Side-chain swaps in a minibinder against a DNA alkylation repair protein

The target is a DNA alkylation repair protein from Bacteroidales.

Target sequence: MTTSENIKEIKHSFLAFRNGIVSDTLRKAGMPYGIIFGLQLPQLAEIARRYDKSVGLADTLWNDTNVRESRLLACYLYPAEEIDYEKAHSLATSVLTVEEADILSFRLLRYLPFATRLADDLLGNDNNLYSYCGKALYRNLA

Starting binder sequence: SGLKEIYRLLKKLAKVDKRESKVFKQFAEEVDALIKKEEAGASAKEIAEGLLEPKLFVYFILNLQLGVKVDYKKVEKKSNKELIKVLKKILAAQ

Modelled complex:
């Protein structure tokens, strides 16, 4: 199936798992997304298992900054063996929330052969969210 | 206020849209609860706040099914009349 077809099916899955109470709570807490489905992490993992890892699919989801669940799901779908330092640093310095930093570091960044170097670099970042991502990455390496 | 027409359209969509039937049924139930609150004297502000969740997802479905681009930051300001037009457009595409 094409990336476009996969994105459509993923969006249907988000609707199927929608939790309106969690969605409303997160939106009122000030999450920066235009829409929030309220999926739990086991549901995201289940959806991720339906698709082969692909930079193209994961980038499409990561670039959808309006949808919380697109951003989080992308973290499950990057093939670690295809992610170089520049790409990993770009992902880590484009996280929008603490939750994205936690999931990105756990599901992708800790598996990279340069993970310690990346964590050191992020810890030195002046942006509090990106330096938090470095802390989260270090916690996953211990 | 248009809530009864919104409810009627959501119930129709729940019957005809096999893929999104469950979510349209959920929205219909949420709007029915708002109708009851309005009849019990709830303010227009309280009703509009309660409608935001169903409205956001109707606009998401508009994009998903019909490809219409949506600026979600502007959805809160969309009127009930605009929401009715969107629901009719989704229904007509079935």
């Amino acid at each position: 199936m094409t990336t476009s077809e996969n994105i459509k099916e993923i969006k249907h899955s988000f609707l199927a798992f929608r939790n309106g109470i969690v969605s409303d709570t997160l939106r009122k807490a000030g999450m920066p997304y235009g829409i929030i489905f309220g999926l739990q992490l086991p549901q995201l993992a289940e959806i991720a298992r339906r698709y082969d890892k692909s930079v193209g699919l994961a980038d499409t989801l990561w670039n959808d900054t309006n949808v919380r669940e697109s951003r989080l799901l992308a973290c499950y779908l990057y093939p670690a063996e295809e992610i170089d330092y520049e790409k990993a640093h770009s992902l880590a310095t484009s996280v929008l929330t603490v939750e994205e930093a936690d999931i990105l570091s756990f599901r992708l960044l800790r598996y990279l052969p340069f993970a310690t170097r990346l964590a050191d670099d992020l810890l030195g970042n002046d942006n509090n969210l990106y330096s938090y991502c470095g802390k989260a990455l270090y916690r996953n390496l211990a | 206020s248009g809530l009864k027409e919104i409810y009627r359209l959501l119930k129709k969509l729940a019957k005809v849209d096999k893929r999104e039937s469950k979510v349209f049924k959920q929205f219909a139930e949420e709007v029915d609860a708002l109708i009851k609150k309005e009849e019990a004297g709830a303010s227009a502000k309280e009703i509009a706040e309660g409608l935001l969740e169903p409205k956001l997802f109707v606009y998401f479905i508009l994009n998903l099914q019909l490809g219409v681009k949506v600026d979600y930051k502007k959805v809160e300001k969309k009127s009930n009349k605009e929401l009715i037009k969107v629901l009719k457009k989704i229904l007509a595409a079935q």

All structures and binding outcomes here are computed predictions, and none has been tested experimentally.

The first candidate swaps the binder's F to R at position 57 and I to Q at position 61. F57 rests against target R18, I35 and F37, and I61 against target L15. Recognition is predicted to deteriorate sharply relative to the parent sequence, here the starting binder. No reliable complex emerges, perhaps because R57 brings positive charge close to target R18.

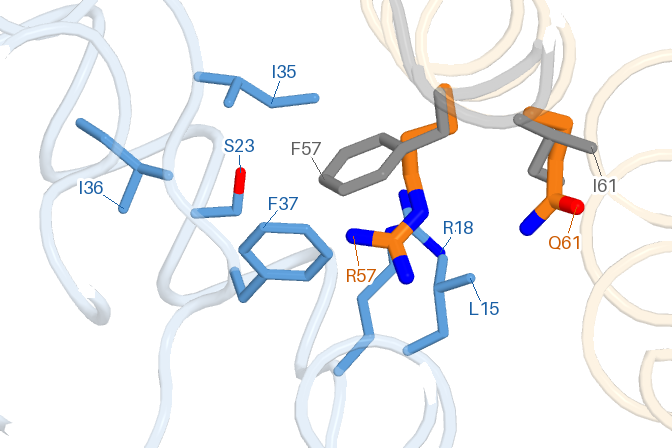
F to R at 57 and I to Q at 61, overlaid on the parent's pose near target L15, R18 and F37, with old side chains gray, new ones orange and target residues blue. Throughout, dashed lines are the polar contacts of just the one model drawn; only those that persist from model to model count as bonds in the text.

Next come L to I at position 56, which grazes target R27, G34 and I35, and I to M at position 61, beside target L15. This binder is expected to bind far more weakly than the parent. Both positions keep their partners, but binder L52 leaves target R27. The contacts hardly explain so large a drop.

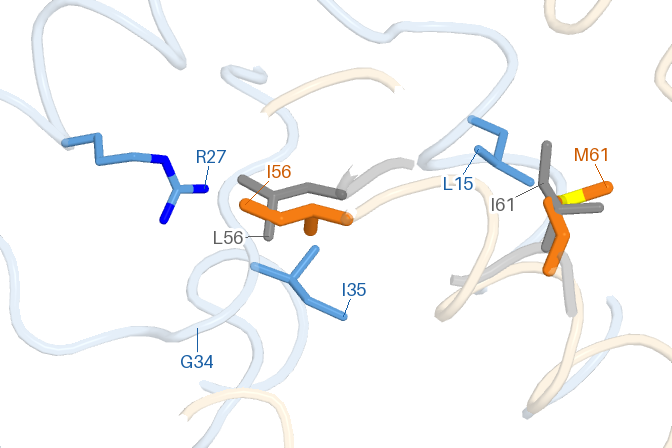
L to I at 56 and I to M at 61, with target L15, R27, G34 and I35.

Another candidate combines E to D at position 53 with L to F at the lightly engaged position 56. E53 forms salt bridges with target R18 and R27 and hydrogen-bonds to S23, but lies near the like-charged D24. The modelled consequence is a large loss. F56 settles against target I35, while D53 drops the R27 bridge, probably for lack of reach.

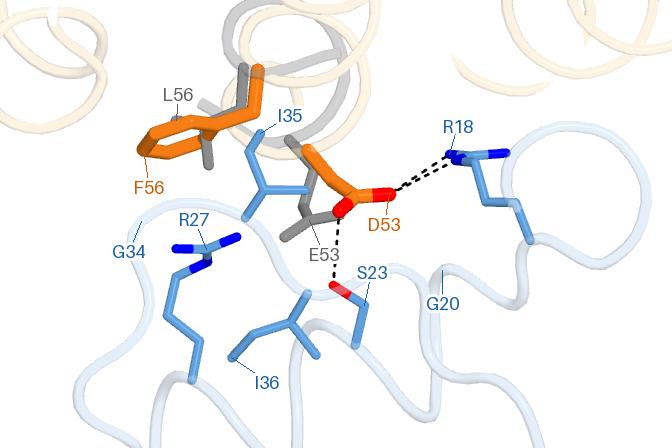
E to D at 53 and L to F at 56, with target R18, S23, R27 and I35.

Now R becomes N at position 19, and F becomes D at position 60. R19 pairs with target E9 and leans on H12, while F60 nestles among target K11, L15, I35 and F37. Predicted recognition deteriorates greatly, and the binder finds no dependable placement. Burying a carboxylate in that greasy patch is likely costly.

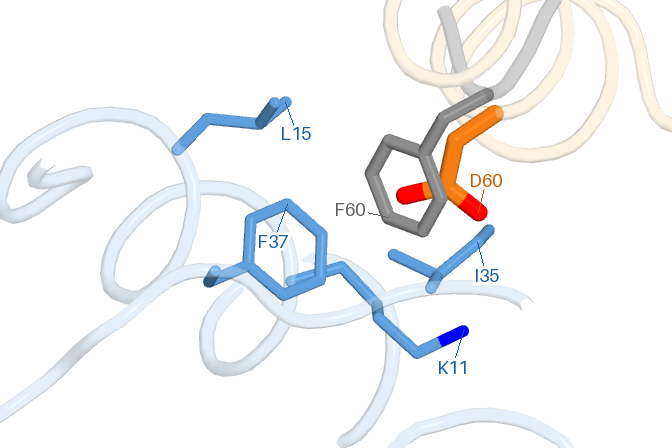
F to D at 60, with target K11, L15, I35 and F37.

The next swaps are F to R at position 27, which contacts target R18, and Y to H at position 72, which covers target G34, I35 and N66. Computed binding is much weaker, with no trustworthy structure. Repulsion from target R18 or reduced aromatic cover could be responsible.

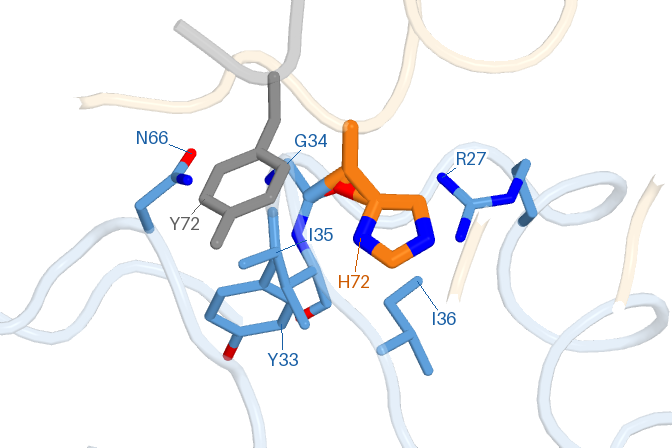
Y to H at 72, with target G34, I35 and N66.

Consider E to D at position 30, a salt-bridge partner of target R18, and L to H at position 64, which lies along target K8, K11 and H12. Complex formation is predicted to suffer badly, leaving the pose uncertain. The shorter acid may miss R18, and histidine may suit the lysines' hydrocarbon stems less than leucine does.

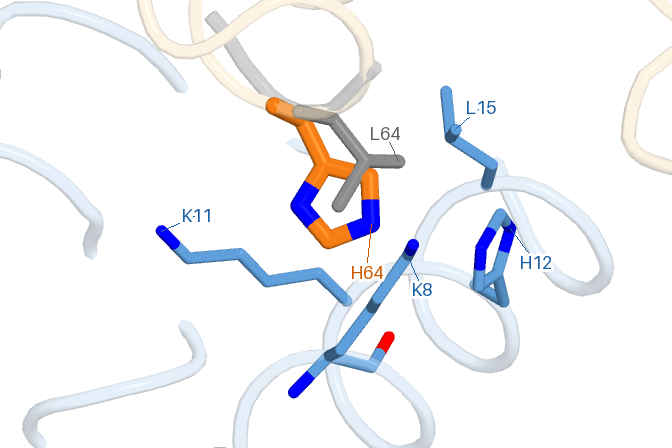
L to H at 64, overlaid on the parent's pose near target K8, K11 and H12.

Then F becomes Y at position 57, beside target R18, I35 and F37, and L becomes F at position 64, beside target K8, K11 and H12. Recognition is expected to deteriorate. Y57 adds hydrogen bonds to target S23 and the I36 backbone, but F64 trades K8 and H12 for L15, and binder E53 loses its R18 bridge. The new bonds apparently fail to compensate.

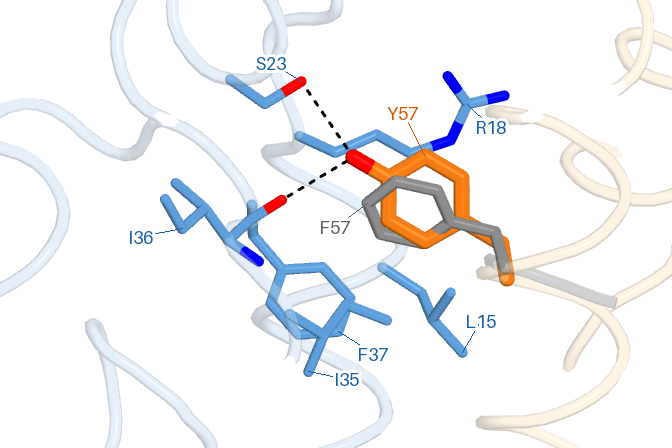
F to Y at 57, with target R18, S23, I36 and F37.

E to D at position 53, the partner of target R18 and R27, returns with L to Y at position 56, near target G34 and I35. This binder is predicted to bind far more weakly, without a convincing pose. Both candidates pairing D53 with an aromatic at 56 fare poorly, so neither swap can be singled out.

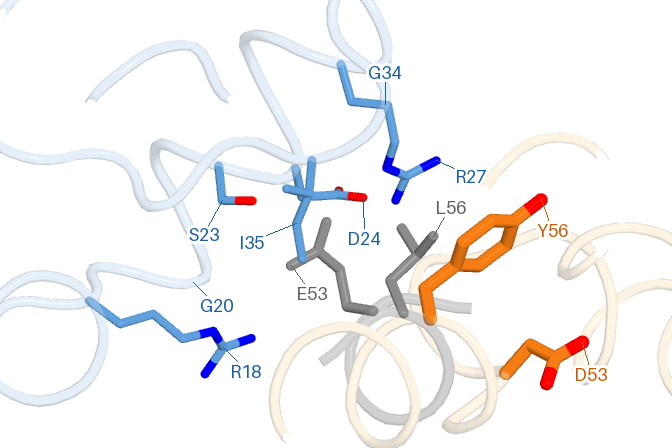
E to D at 53 and L to Y at 56, overlaid on the parent's pose near target R18, R27 and I35.

The following candidate changes R to Q at position 19, by target E9 and H12, and F to W at position 60, in the patch around target L15. The computed result is a large loss. Q19 disengages, W60 keeps only target L15 and F37, and binder L64 leaves both lysines. The larger ring may displace the helix.

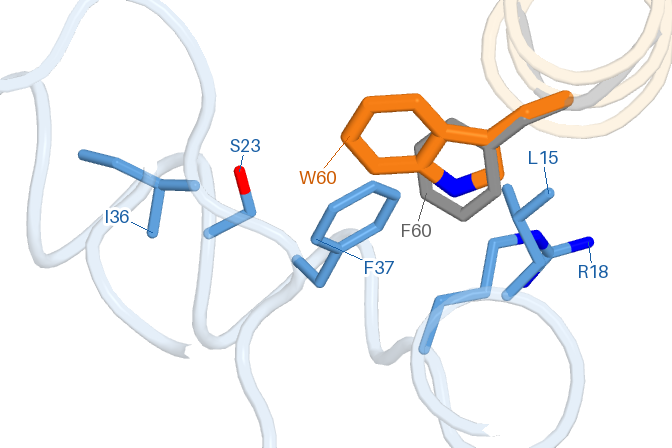
F to W at 60, with the old binder overlaid on the new pose near target L15, R18 and F37.

Now E becomes Q at position 53, between the target's arginines and D24, and P becomes T at position 54, which has no lasting target contact. Recognition is predicted to improve, and this becomes the parent sequence. Q53 keeps the hydrogen bond to target S23 without either salt bridge, and T54 makes no steady contact. Relieving repulsion from target D24 may help, as may removing a proline from a helix.

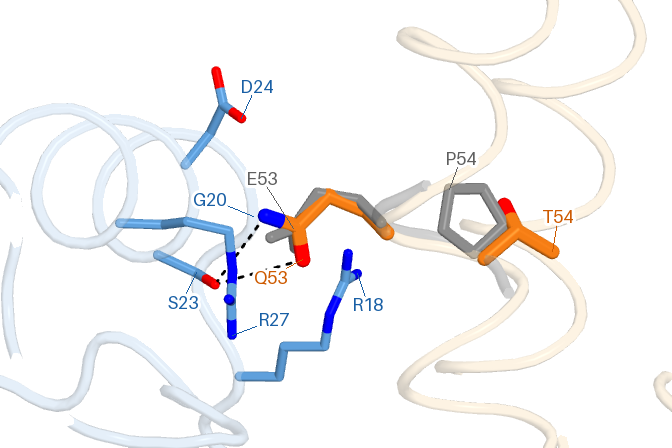
E to Q at 53 and P to T at 54, with target R18, S23, D24 and R27.

From this parent, Q becomes M at position 53, the partner of target S23, and F becomes W at position 60, against target L15, I35 and F37. Expected binding is far weaker, and no credible complex forms. Methionine cannot reproduce the amide's hydrogen bonding, and tryptophan may crowd the patch.

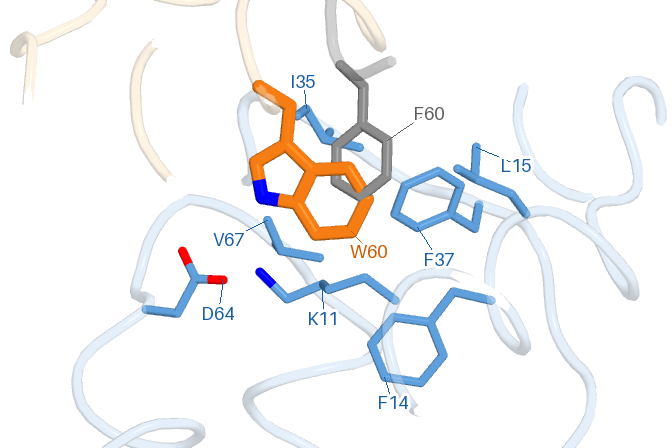
F to W at 60, with target K11, L15, I35 and F37.

Next are V to Q at position 23, which brushes target L15 and R18, and L to Q at position 64, along target K8, K11 and H12. The modelled loss is large, with the binder's placement unresolved. Both swaps remove nonpolar surface that probably helps the helices seat.

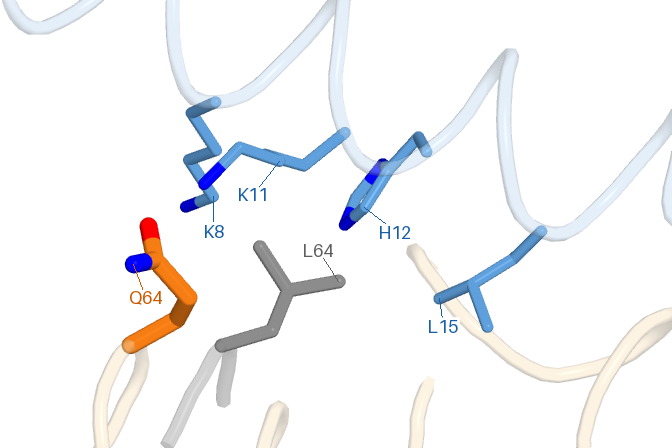
L to Q at 64, with target K8, K11, H12 and L15.

Another candidate changes R to K at position 19, which engages target E9 and H12, and F to Q at position 57, against target R18, I35 and F37. Predicted recognition continues roughly unaltered, and the parent stays. K19 retains only H12, while Q57 contacts target L15 and F37 and hydrogen-bonds to R18. Position 57 apparently need not be aromatic.

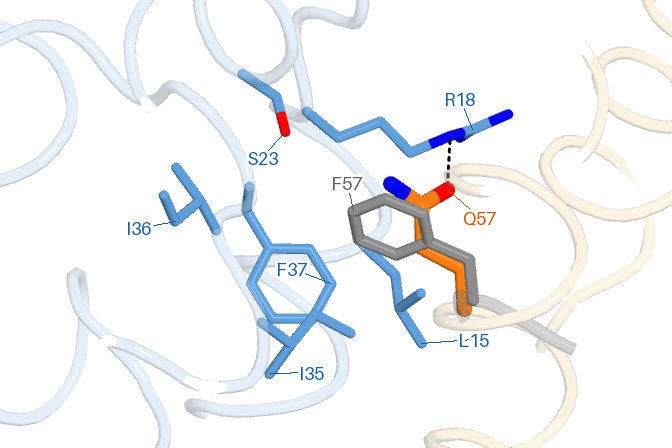
F to Q at 57, with target L15, R18 and F37.

Then come E to D at position 20, hydrogen-bonded to target H12, and F to M at position 60, among target K11, L15, I35 and F37. This binder is expected to bind more weakly. D20 preserves its bond, but M60 loses K11 and L15, suggesting that a flexible chain covers the patch less fully than the ring.

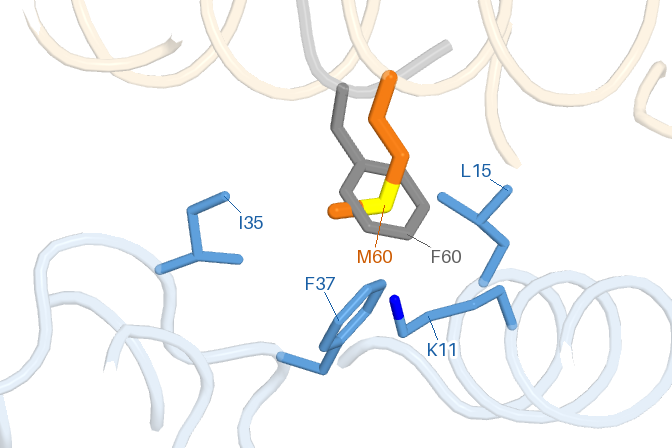
F to M at 60, with target K11, L15, I35 and F37.

Now R becomes H at position 19, by target E9 and H12, and L becomes Y at position 64, by target K8, K11 and H12. The computed effect is about nil, so the parent remains. H19 bonds to target H12 through its own backbone, and Y64 lies against both lysines. Position 64 can seemingly accept a ring in some settings.

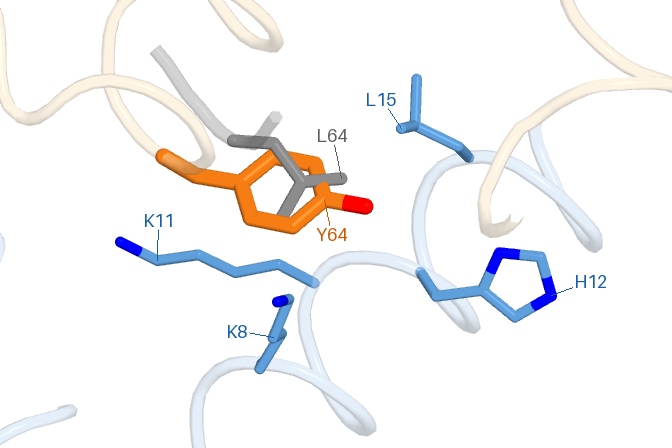
L to Y at 64, with target K8, K11 and H12.

The next candidate pairs R to L at position 19, the partner of target E9 and H12, with F to W at position 60, in the nonpolar patch. Recognition is predicted to deteriorate. L19 meets target H12, L15 and A16, and W60 keeps phenylalanine's partners, but binder F27 and E30 lose target R18. Accommodating the new side chains may shift the binder.

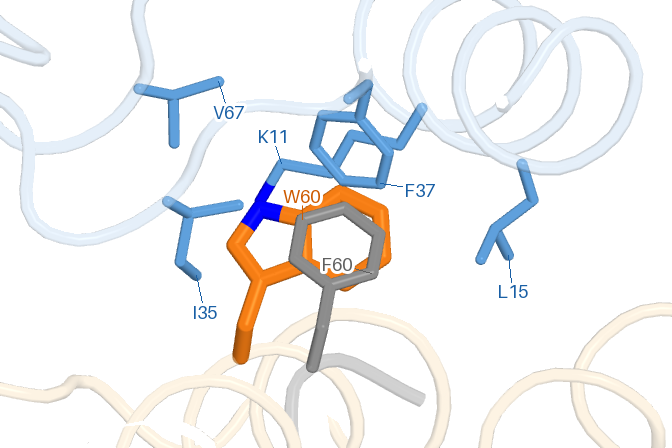
F to W at 60, with target K11, L15, I35 and F37.

Consider D to S at position 17, which has no steady target contact, and Q to L at position 26, hydrogen-bonded to target R18. Modelled binding is weaker. Neither new residue engages the target, and binder E30 loses its salt bridge, so a thinner polar network around R18 is a plausible cause.

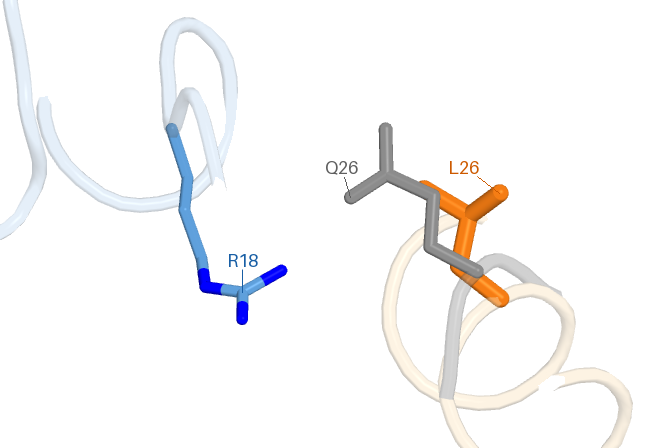
Q to L at 26, with target R18.

F to Q at position 57, against target R18, I35 and F37, now accompanies E to K at position 76, which makes no lasting target contact. The predicted consequence is a gain, making this the parent sequence. Q57 keeps those neighbours and hydrogen-bonds to target R18 and the I36 backbone, while binder K22 and Q26 reach the target backbone at A16 and R18. An amide seems to suit this partly polar site. K76 forms no steady contact, but Q57 alongside K19 only broke even, so credit remains uncertain.

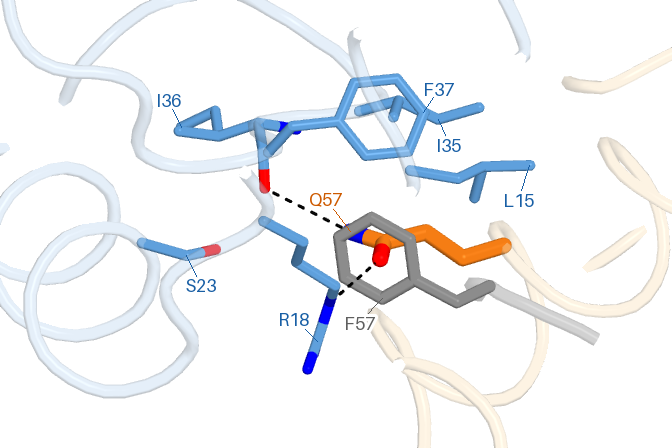
F to Q at 57, with target R18, I35, I36 and F37.

The following candidate changes R to Y at position 19, bonded to target H12, and L to F at position 64, along target K8, K11 and H12. Expected recognition deteriorates sharply. Y19 only skims H12, F64 exchanges H12 for L15, and the backbone contacts made by binder K22 and Q26 vanish. A looser hold around target H12 may be the cause.

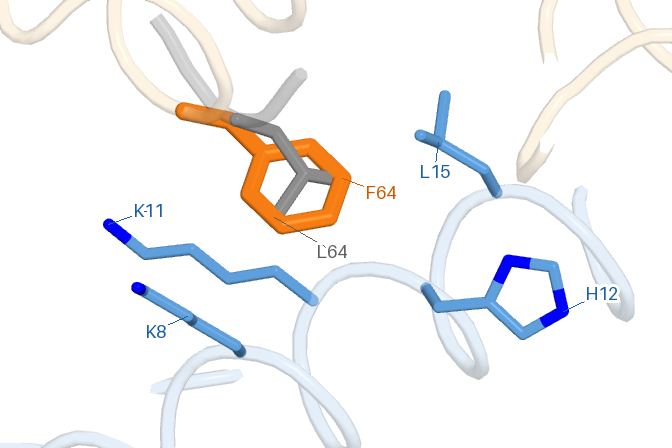
L to F at 64, with target K8, K11, H12 and L15.

The best design carries E to Q at position 53, P to T at 54, F to Q at 57 and E to K at 76. It is predicted to bind far better than the start, with a confidently modelled interface.

Final binder sequence: SGLKEIYRLLKKLAKVDKRESKVFKQFAEEVDALIKKEEAGASAKEIAEGLLQTKLQVYFILNLQLGVKVDYKKVKKKSNKELIKVLKKILAAQ

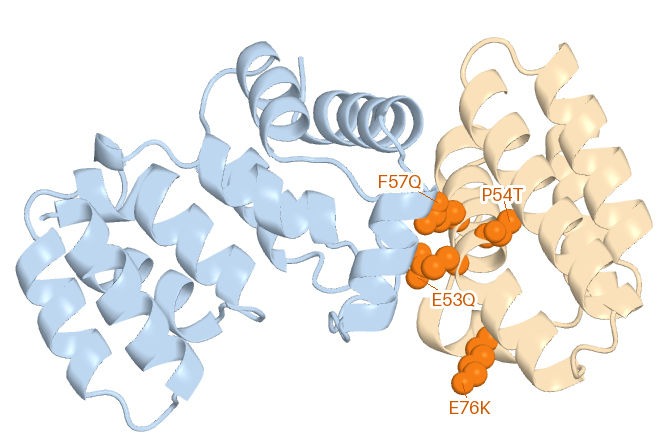
The final complex, with the target pale blue, the binder pale orange and side chains that differ from the start as orange spheres.

The predictions favor a nonpolar core with a hydrogen-bonding rim. Binder F60 covers target K11, L15, I35 and F37, supported by V23, L56, I61 and Y72. Every candidate with tryptophan, methionine or aspartate at 60 fares worse, though always alongside another swap. Position 64 favors leucine along target K8, K11 and H12. Tyrosine is tolerated there, whereas candidates with histidine, glutamine or phenylalanine lose ground.

Target R18 is the polar hub, held by binder Q26, E30 and Q57 and flanked by F27. Neutral amides are favored at 53 and 57, where they reach exposed target backbone at G34 and I36. Binder R19 and E20 hold target H12, although lysine and histidine also appear workable at 19. The predictions argue against adding positive charge beside target R18, shortening the acid that pairs with it, or placing charge or extra bulk in the nonpolar core.